A protein surface that mixes acidic side chains, exposed backbone and hydrophobic patches asks a binder to bury nonpolar atoms while replacing the hydrogen bonds that polar groups make with water. Here that surface belongs to a DUF1902 domain-containing protein from Hyphomicrobiales, and the binder is an antibody Fv. All structures and outcomes come from comparing computed models, not from measurement.

Target sequence: MIRHAVIRCAWDNDAGVWFVQETDIPGLMTEAPTLDALRRKLPIMIRDLDAFASGTEVELDLIAHAHERIRFEAA

Starting Fv: VH: QVQLVQSGAEVKKPGSSVKVSCKASGGTLSDFKYHWVRQAPGQGLEWMGGINPFWDIADYNQRFKGRVTITADESTSTAYMELSSLRSEDTAVYYCARAGPNPLTVRVMLYWGQGTLVTVSS VL: DIVMTQTPLSLSVTPGQPASISCRSSQSLLDSYDLYTLHWYLQKPGQSPQLLIYFASNRASGVPDRFSGSGSGTDFTLKISRVEAEDVGVYYCMQKRQGQSTFGQGTKLEIK

Here is the predicted structure of the unmutated complex.
């Protein structure tokens, strides 16, 4: 049986990082300056939470959302 | 208030199996990891394994692999530990424990049951 | 496997005097959260174990401030600044790294 875990990431404008906002994995808290850097951290950080037994296959549904406001000005 | 109430003491013959229950209150069973720890008479504590009921995934101390099965039943808010092929050295008090609710304590055995004495004798 | 070694295995302490218990691991207990995954438990006579210190230095709720934990890497210490009669029991360190959970042998604390 393959388990699916959802990890919702958001952008923090003040800190300049993507952070784990909401997840099915209790205790997972981390951030990184890029989504790729965040994705690379997740396996070892999840393992350190002891959420899954050794040898368990888990699919991570990484969902990222960013909001940006843009103002255009006349020259 | 979190409370873990374990089943009563048992006397078993060698070669048989025992299943100890741990009924949890003060939270939803699937929100927390549960652990089993045993203590032989006059001896120290030994971690046997644990289960994350949300994922229905158990993890075991390799010294018990093949003999211990840890399960959880959400409908009765009860975790179980079954130990098979019992030997006299399996005589011990068996404790269940639950993780805490906070980001740091979720990784720690915070609440403990009262213990269940299992005696294996011919 | 990570081996946990506690010293001493037994302590006899005059009330009001300090006590110190050492726990050493065969490998570093630092994890990816920059936490040392080393916890201390007390089992009072006839009782279930209770958490005293988690992640090397954090006191559990309700634990008196005379208990303190310290250490890093592979070497950790539990200190009791002033031992009281209610502190008798067996103290265990416990590590939890990457799916392995191991208790030390225990340190029995008695009052002289």
């Amino acid at each position: 049986m393959i388990r699916h875990a959802v990890i919702r990431c958001a952008w923090d404008n003040d800190a300049g990082v993507w952070f784990v906002q909401e997840t099915d994995i209790p205790g997972l808290m981390t951030e990184a300056p890029t989504l790729d850097a965040l994705r690379r951290k997740l396996p070892i950080m999840i393992r350190d939470l002891d959420a899954f037994a050794s040898g368990t296959e888990v699919e991570l549904d990484l969902i990222a959302h960013a909001h940006e406001r843009i103002r255009f000005e006349a020259a | 208030q979190v409370q873990l109430v374990q089943s009563g003491a048992e006397v078993k013959k060698p070669g048989s199996s025992v299943k100890v229950s741990c009924k949890a209150s003060g939270g939803t069973l699937s929100d927390f990891k549960y652990h089993w720890v045993r203590q032989a008479p006059g001896q120290g504590l030994e971690w046997m394994g644990g289960i994350n009921p949300f994922w229905d995934i158990a993890d075991y101390n390799q010294r018990f692999k093949g003999r211990v099965t840890i399960t959880a039943d959400e409908s009765t808010s009860t975790a179980y530990m079954e130990l098979s092929s019992l030997r006299s050295e399996d005589t011990a008090v068996y404790y269940c424990a639950r993780a805490g609710p906070n980001p740091l304590t979720v990784r720690v055995m915070l609440y403990w049951g009262q213990g269940t004495l299992v005696t294996v004798s011919s | 496997d990570i081996v946990m070694t506690q010293t001493p295995l037994s302590l006899s302490v005059t009330p009001g005097q300090p006590a110190s218990i050492s726990c050493r691991s065969s490998q570093s207990l630092l994890d990816s959260y920059d936490l040392y995954t080393l916890h201390w438990y007390l089992q009072k006579p006839g009782q279930s174990p209770q958490l005293l210190i988690y992640f090397a230095s954090n006191r559990a709720s309700g634990v008196p401030d005379r208990f303190s934990g310290s250490g890093s890497g592979t070497d950790f210490t539990l200190k009791i600044s002033r031992v009281e009669a209610e502190d008798v029991g067996v103290y265990y360190c416990m590590q939890k790294r990457q799916g392995q959970s191991t208790f030390g042998q225990g340190t029995k604390l008695e009052i002289k």

Numbering is sequential along each chain. Binder residues carry VH or VL, and unprefixed residues are the target's. Each mutant is built on and compared with the running best, initially the starting Fv.

The first mutant swaps D to N at VL position 31, in CDR-L1, and predicted binding is greatly reduced. The aspartate lies against D48, so removing its charge might seem helpful, yet the mutant cannot be placed reliably on the target. The contacts do not explain this.

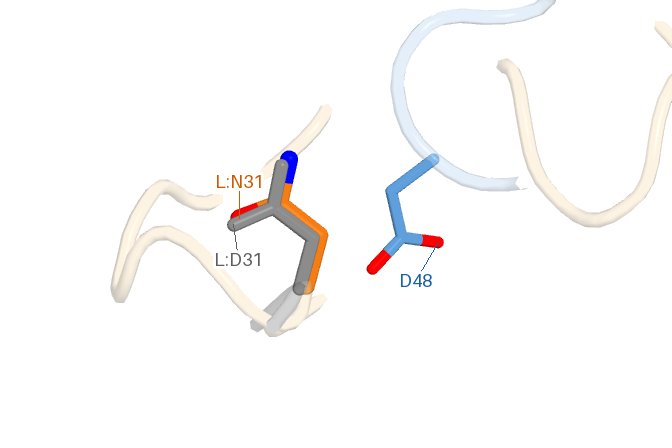
VL D to N at position 31 beside D48, with the old side chain gray, the new one orange and the target blue. These views use one predicted model apiece and draw its polar contacts as dashes; the discussion ignores those that don't recur across predictions.

Combining VL swaps S to L at position 32, Y to L at 33 and K to H at 96 sharply reduces predicted binding. Originally, VL S32 hydrogen-bonds to D48, VL Y33 bonds to the M45 backbone, and VL K96 pairs with D50. No dependable complex emerges. Lost polar contacts are a plausible cause, though no swap is isolated.

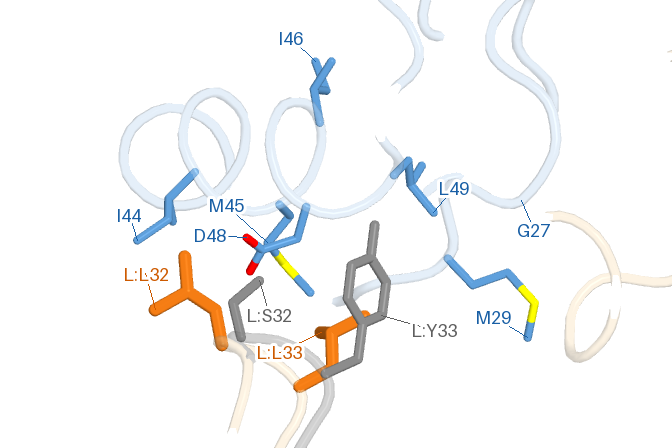
The leucine swaps at VL 32 and 33, overlaid on the earlier pose near M45, D48 and L49.

With D to W at VH position 59, R to H at VH 107 and Q to W at VL 98, predicted binding is greatly reduced. VH R107 normally bonds to the D48 backbone and touches L49. Histidine may fall short, and the tryptophans may crowd the loop around D50 and A53, but the mutant's placement is uncertain.

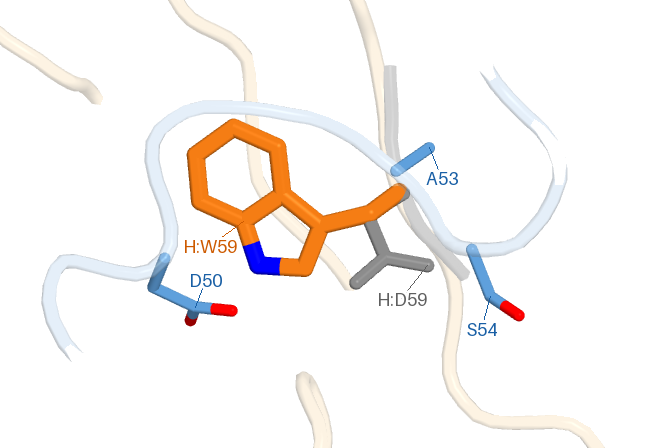
VH D to W at position 59, overlaid on the earlier pose near D50, A53 and S54.

Swapping N to D at VH position 52, in CDR-H2, reduces predicted binding. The asparagine only grazes A51, and the aspartate's contacts cannot be assigned. Added negative charge may be unwelcome near this acidic surface.

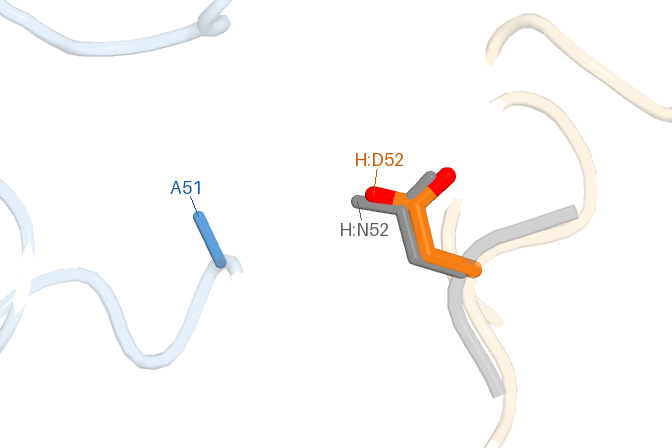
VH N to D at position 52, beside A51.

Together, VH swaps D to N at position 31, F to R at 54 and I to T at 57 improve predicted binding, and all are carried forward. VH T57 gives up isoleucine's contact with F52 but reaches T56 and hydrogen-bonds to the A53 backbone. VH N31 brushes P26, while VH R54 sits loosely by D24. Nearby, VH W55 and VH D59 gain bonds to the backbone of H4 and S54, respectively. Both hydrogen bonding and a more positive charge may contribute, but the swaps cannot be separated.

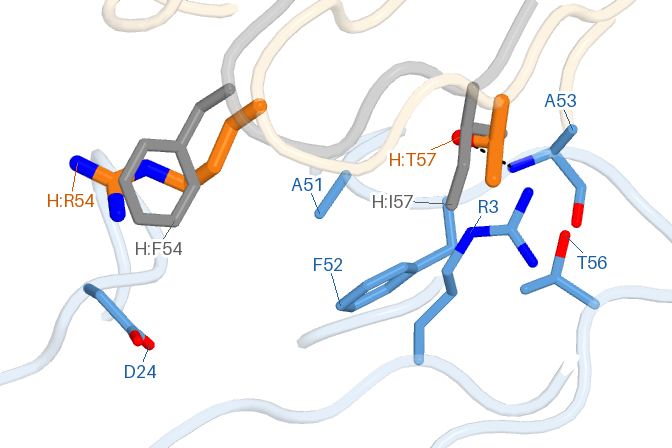
VH I to T at position 57 and F to R at 54, with R3, D24, F52, A53 and T56.

Predicted binding is essentially unchanged by D to M at VH position 59, in CDR-H2. Methionine keeps contact with A53 and adds D50, but forfeits the bond to S54, while VH T57 shifts its backbone bond from A53 to A51. Gains and losses may cancel, and the swap is not kept.

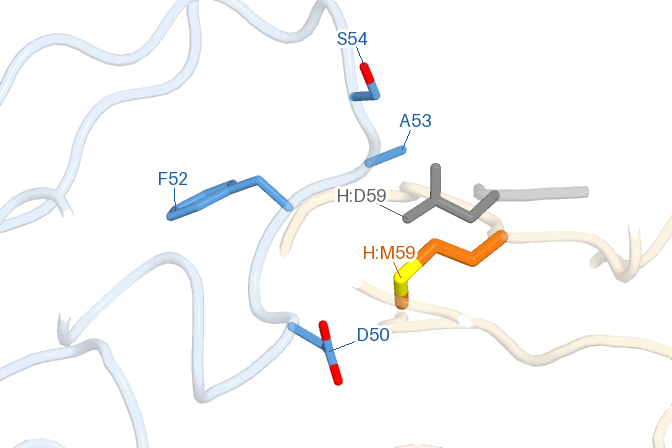
VH D to M at position 59, with D50, F52, A53 and S54.

A Y to F swap at VH position 34, in CDR-H1, improves predicted binding and joins the running best. Neither ring contacts the target consistently. Elsewhere, VH N31 gains a hydrogen bond to the D24 backbone and VH N52 loses one to A51, so removing the hydroxyl may act indirectly, by resettling the loops.

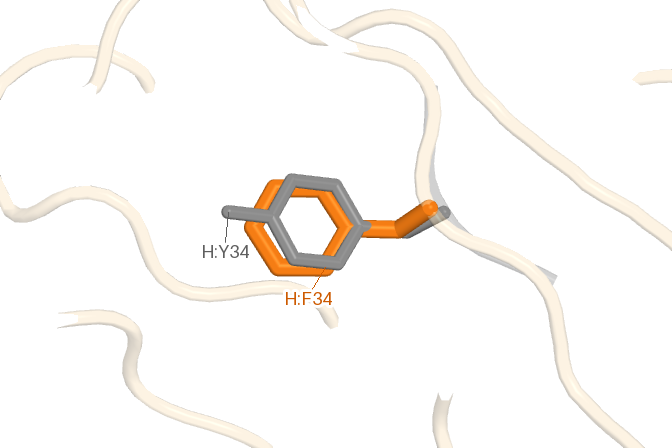
VH Y to F at position 34, with no target residue close enough to draw.

The next mutant combines N to I at VH position 31, T to M at VH 57 and D to E at VL 31; predicted binding is greatly reduced. Its binding geometry is unresolved. The nonpolar replacements may sacrifice the bonds to the D24 and A53 backbone, and glutamate may bring its charge closer to D48.

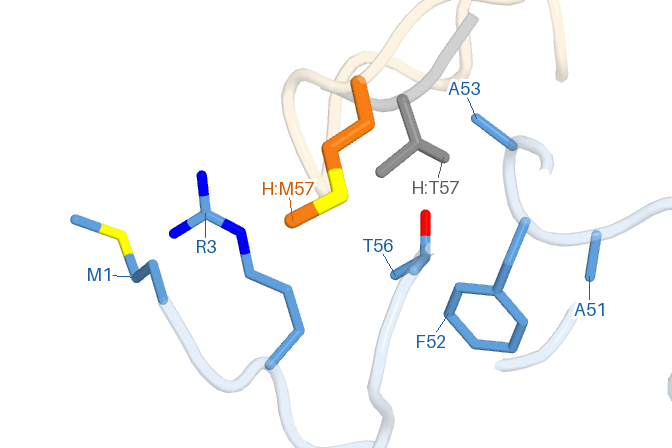
VH T to M at position 57, with R3, F52, A53 and T56.

On the background containing VH F34, D to M at VH position 59 improves predicted binding and is retained. Methionine again trades the S54 bond for contact with D50, and VL S32 loses touch with I44. This time VH T57 keeps its bond to A53, which may let the benefit of an uncharged neighbor for D50 show through.

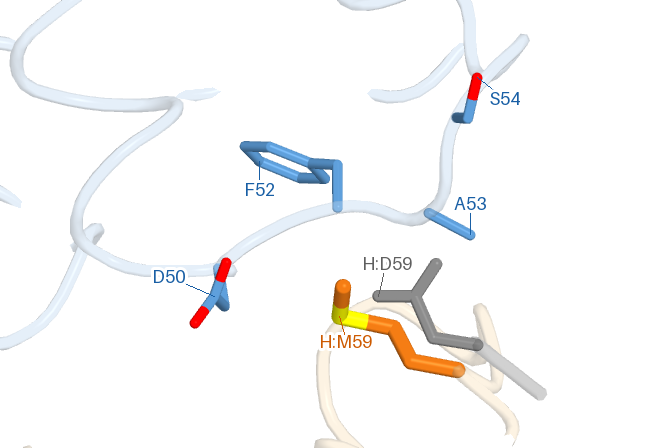
VH D to M at position 59, near D50, A53 and S54.

Changing N to F at VH position 31 reduces predicted binding. The ring still rests against P26, but the bond to the D24 backbone disappears, as does that between VH T57 and A53. Nonpolar contact apparently cannot replace the amide's hydrogen bonding.

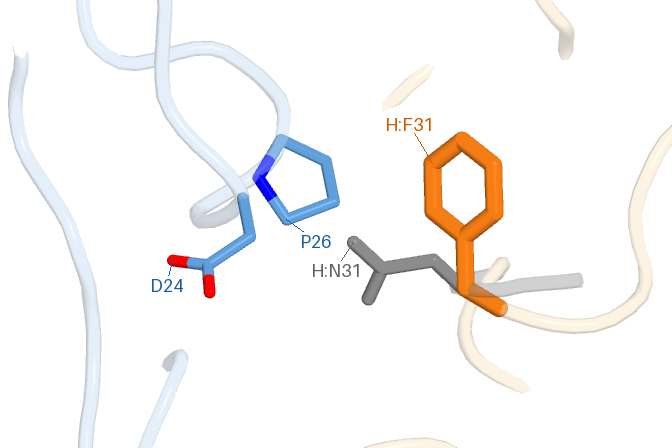
VH N to F at position 31, with D24 and P26.

For R to K at VH position 54, M to D at VH 59 and Q to L at VL 100, predicted binding is reduced. In the running best, VH R54 forms a salt bridge with D24, which lysine merely touches. VH D59 regains its S54 bond but puts negative charge near D50, and VL 100 has no lasting contact either way. A new salt bridge from VH K33 to D50 seems insufficient compensation.

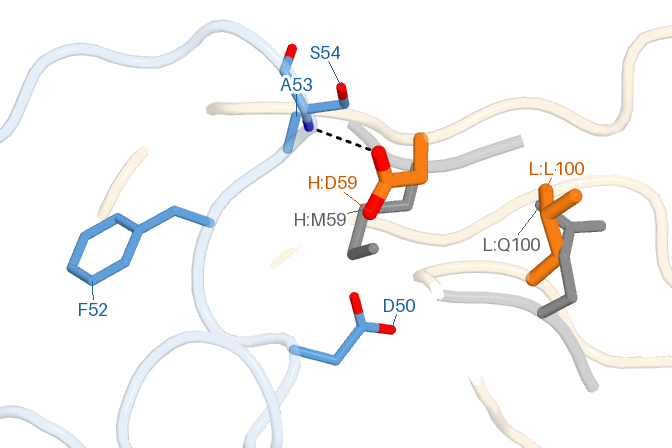
VH M to D at position 59 and VL Q to L at 100, with D50, A53 and S54.

Swapping A to I at VH position 58, S to D at VL 32 and R to Y at VL 97 strongly reduces predicted binding. No trustworthy arrangement is found. VH A58 only skims A53, so the likelier problem is at D48, which stands to lose its salt bridge with VL R97 and face an acid in place of its serine partner.

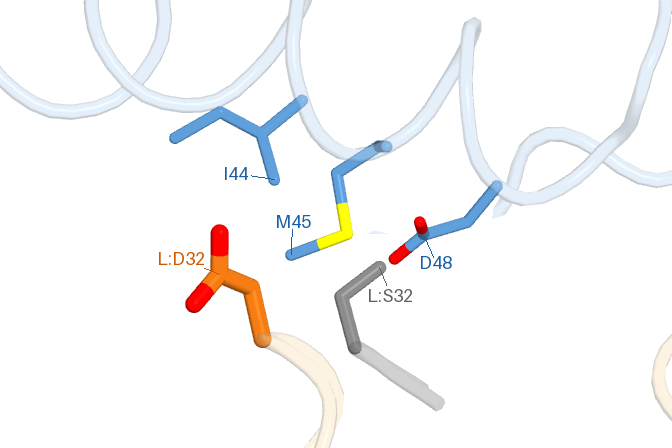
VL S to D at position 32, with I44, M45 and D48.

A D to G swap at VH position 56 leaves predicted binding about unchanged and is not adopted. The aspartate bonds to R3 through its own backbone, whereas glycine makes only glancing contact. Neither that bond nor the side chain appears decisive.

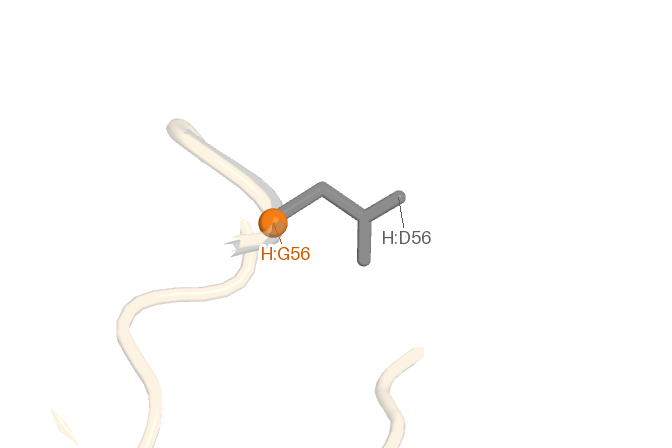
VH D to G at position 56, with no target residue close enough to draw.

Predicted binding is reduced by T to L at VH position 57. Threonine touches F52 and hydrogen-bonds to T56 and the A53 backbone, while leucine only leans against T56. This loop seems better served by a small polar side chain.

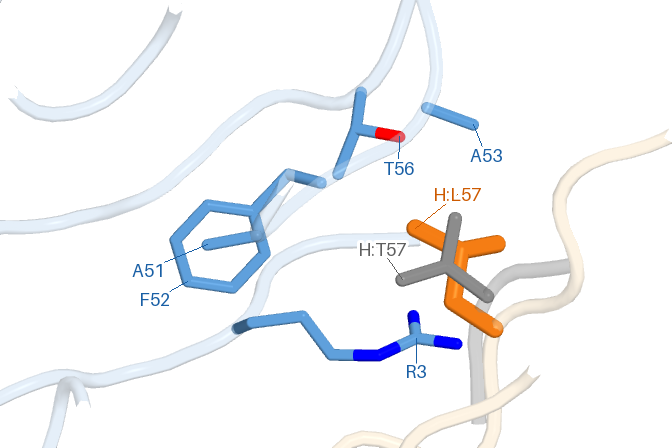
VH T to L at position 57, with F52, A53 and T56.

A mutant with W to H at VH position 55, P to L at VH 103 and S to H at VL 32 has greatly reduced predicted binding. The swaps disturb residues that cover H4, A5, D24 and F52, touch M29, and bond to D48, respectively. Without a reliable complex, their individual effects remain unknown.

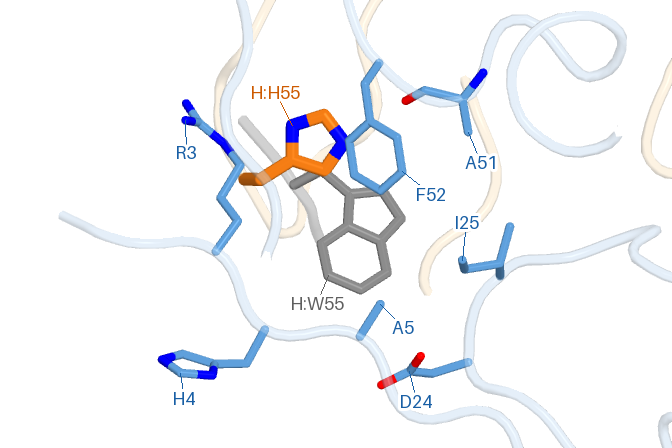
VH W to H at position 55, overlaid on the earlier pose near R3, H4, A5, D24 and F52.

On its own, W to L at VH position 55 greatly reduces predicted binding. Leucine contacts A51 and F52 but loses H4, A5, D24 and the backbone bond to R3. The VH R54 salt bridge and the VH T57 bond to A53 also vanish, suggesting that the broad indole helps seat much of CDR-H2.

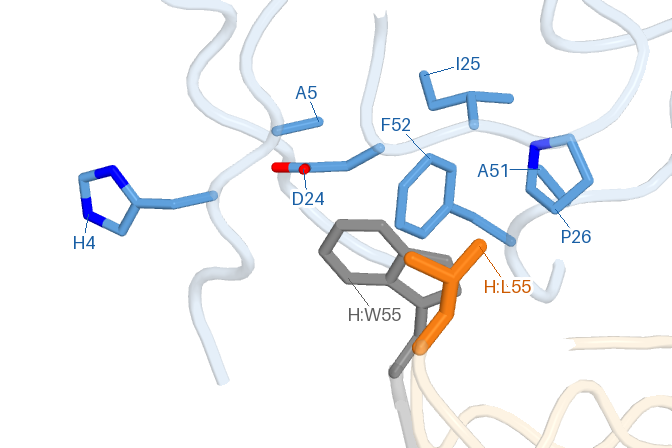
VH W to L at position 55, with H4, A5, D24, A51 and F52.

After V to L at VH position 106, in CDR-H3, predicted binding is sharply reduced. Both side chains meet P26, although VH T57 loses its bond to A53. The longer leucine may displace the Fv, but the contacts hardly account for so large an effect.

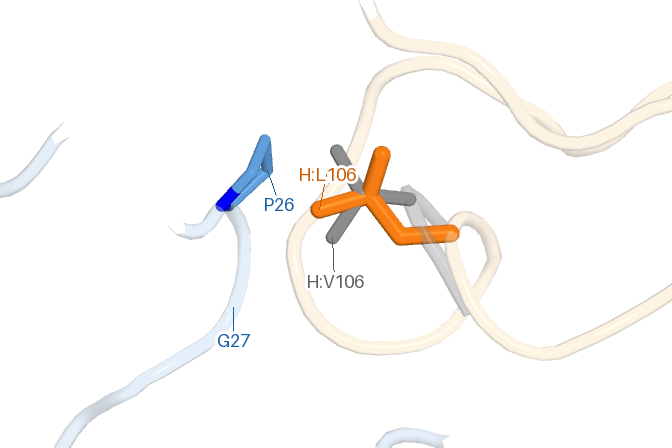
VH V to L at position 106, with P26 and G27.

The overall best design carries VH N31, VH F34, VH R54, VH T57 and VH M59, with VL unaltered. Its predicted binding is greatly improved over the start, and its interface is modelled with moderate confidence.

Final Fv: VH: QVQLVQSGAEVKKPGSSVKVSCKASGGTLSNFKFHWVRQAPGQGLEWMGGINPRWDTAMYNQRFKGRVTITADESTSTAYMELSSLRSEDTAVYYCARAGPNPLTVRVMLYWGQGTLVTVSS VL: DIVMTQTPLSLSVTPGQPASISCRSSQSLLDSYDLYTLHWYLQKPGQSPQLLIYFASNRASGVPDRFSGSGSGTDFTLKISRVEAEDVGVYYCMQKRQGQSTFGQGTKLEIK

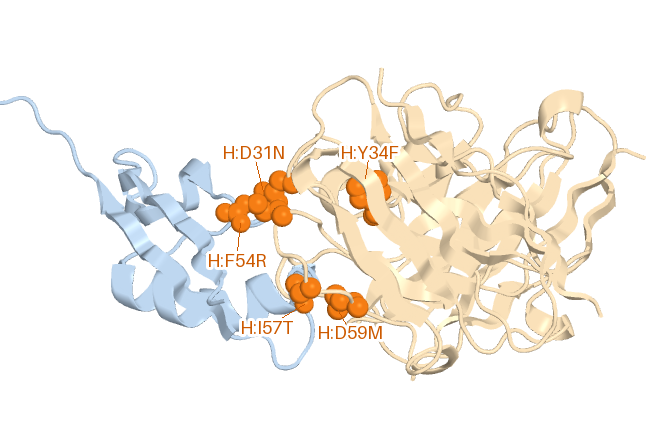
The final complex, with the target pale blue, the binder pale orange and side chains that differ from the start as orange spheres.

The predictions favor a large aromatic anchor, VH W55, against H4, A5, D24 and F52, supported by small hydrogen-bonding side chains: VH N31 for the D24 backbone and VH T57 for A53 and T56. They also favor compact valine at VH 106 against P26, phenylalanine at VH 34 and, on that background, methionine at VH 59 beside D50. Arginine at VH 54 for D24, and VL S32, VL Y33, VL R97 and VH R107 around D48, look worth keeping, although that evidence comes from combined swaps. VL D31 is preferred to asparagine despite its acidic neighbor. The models disfavor shrinking the anchor, enlarging VH 106, adding an acid at VH 52, or replacing the polar side chains at VH 31 and 57 with hydrophobic bulk.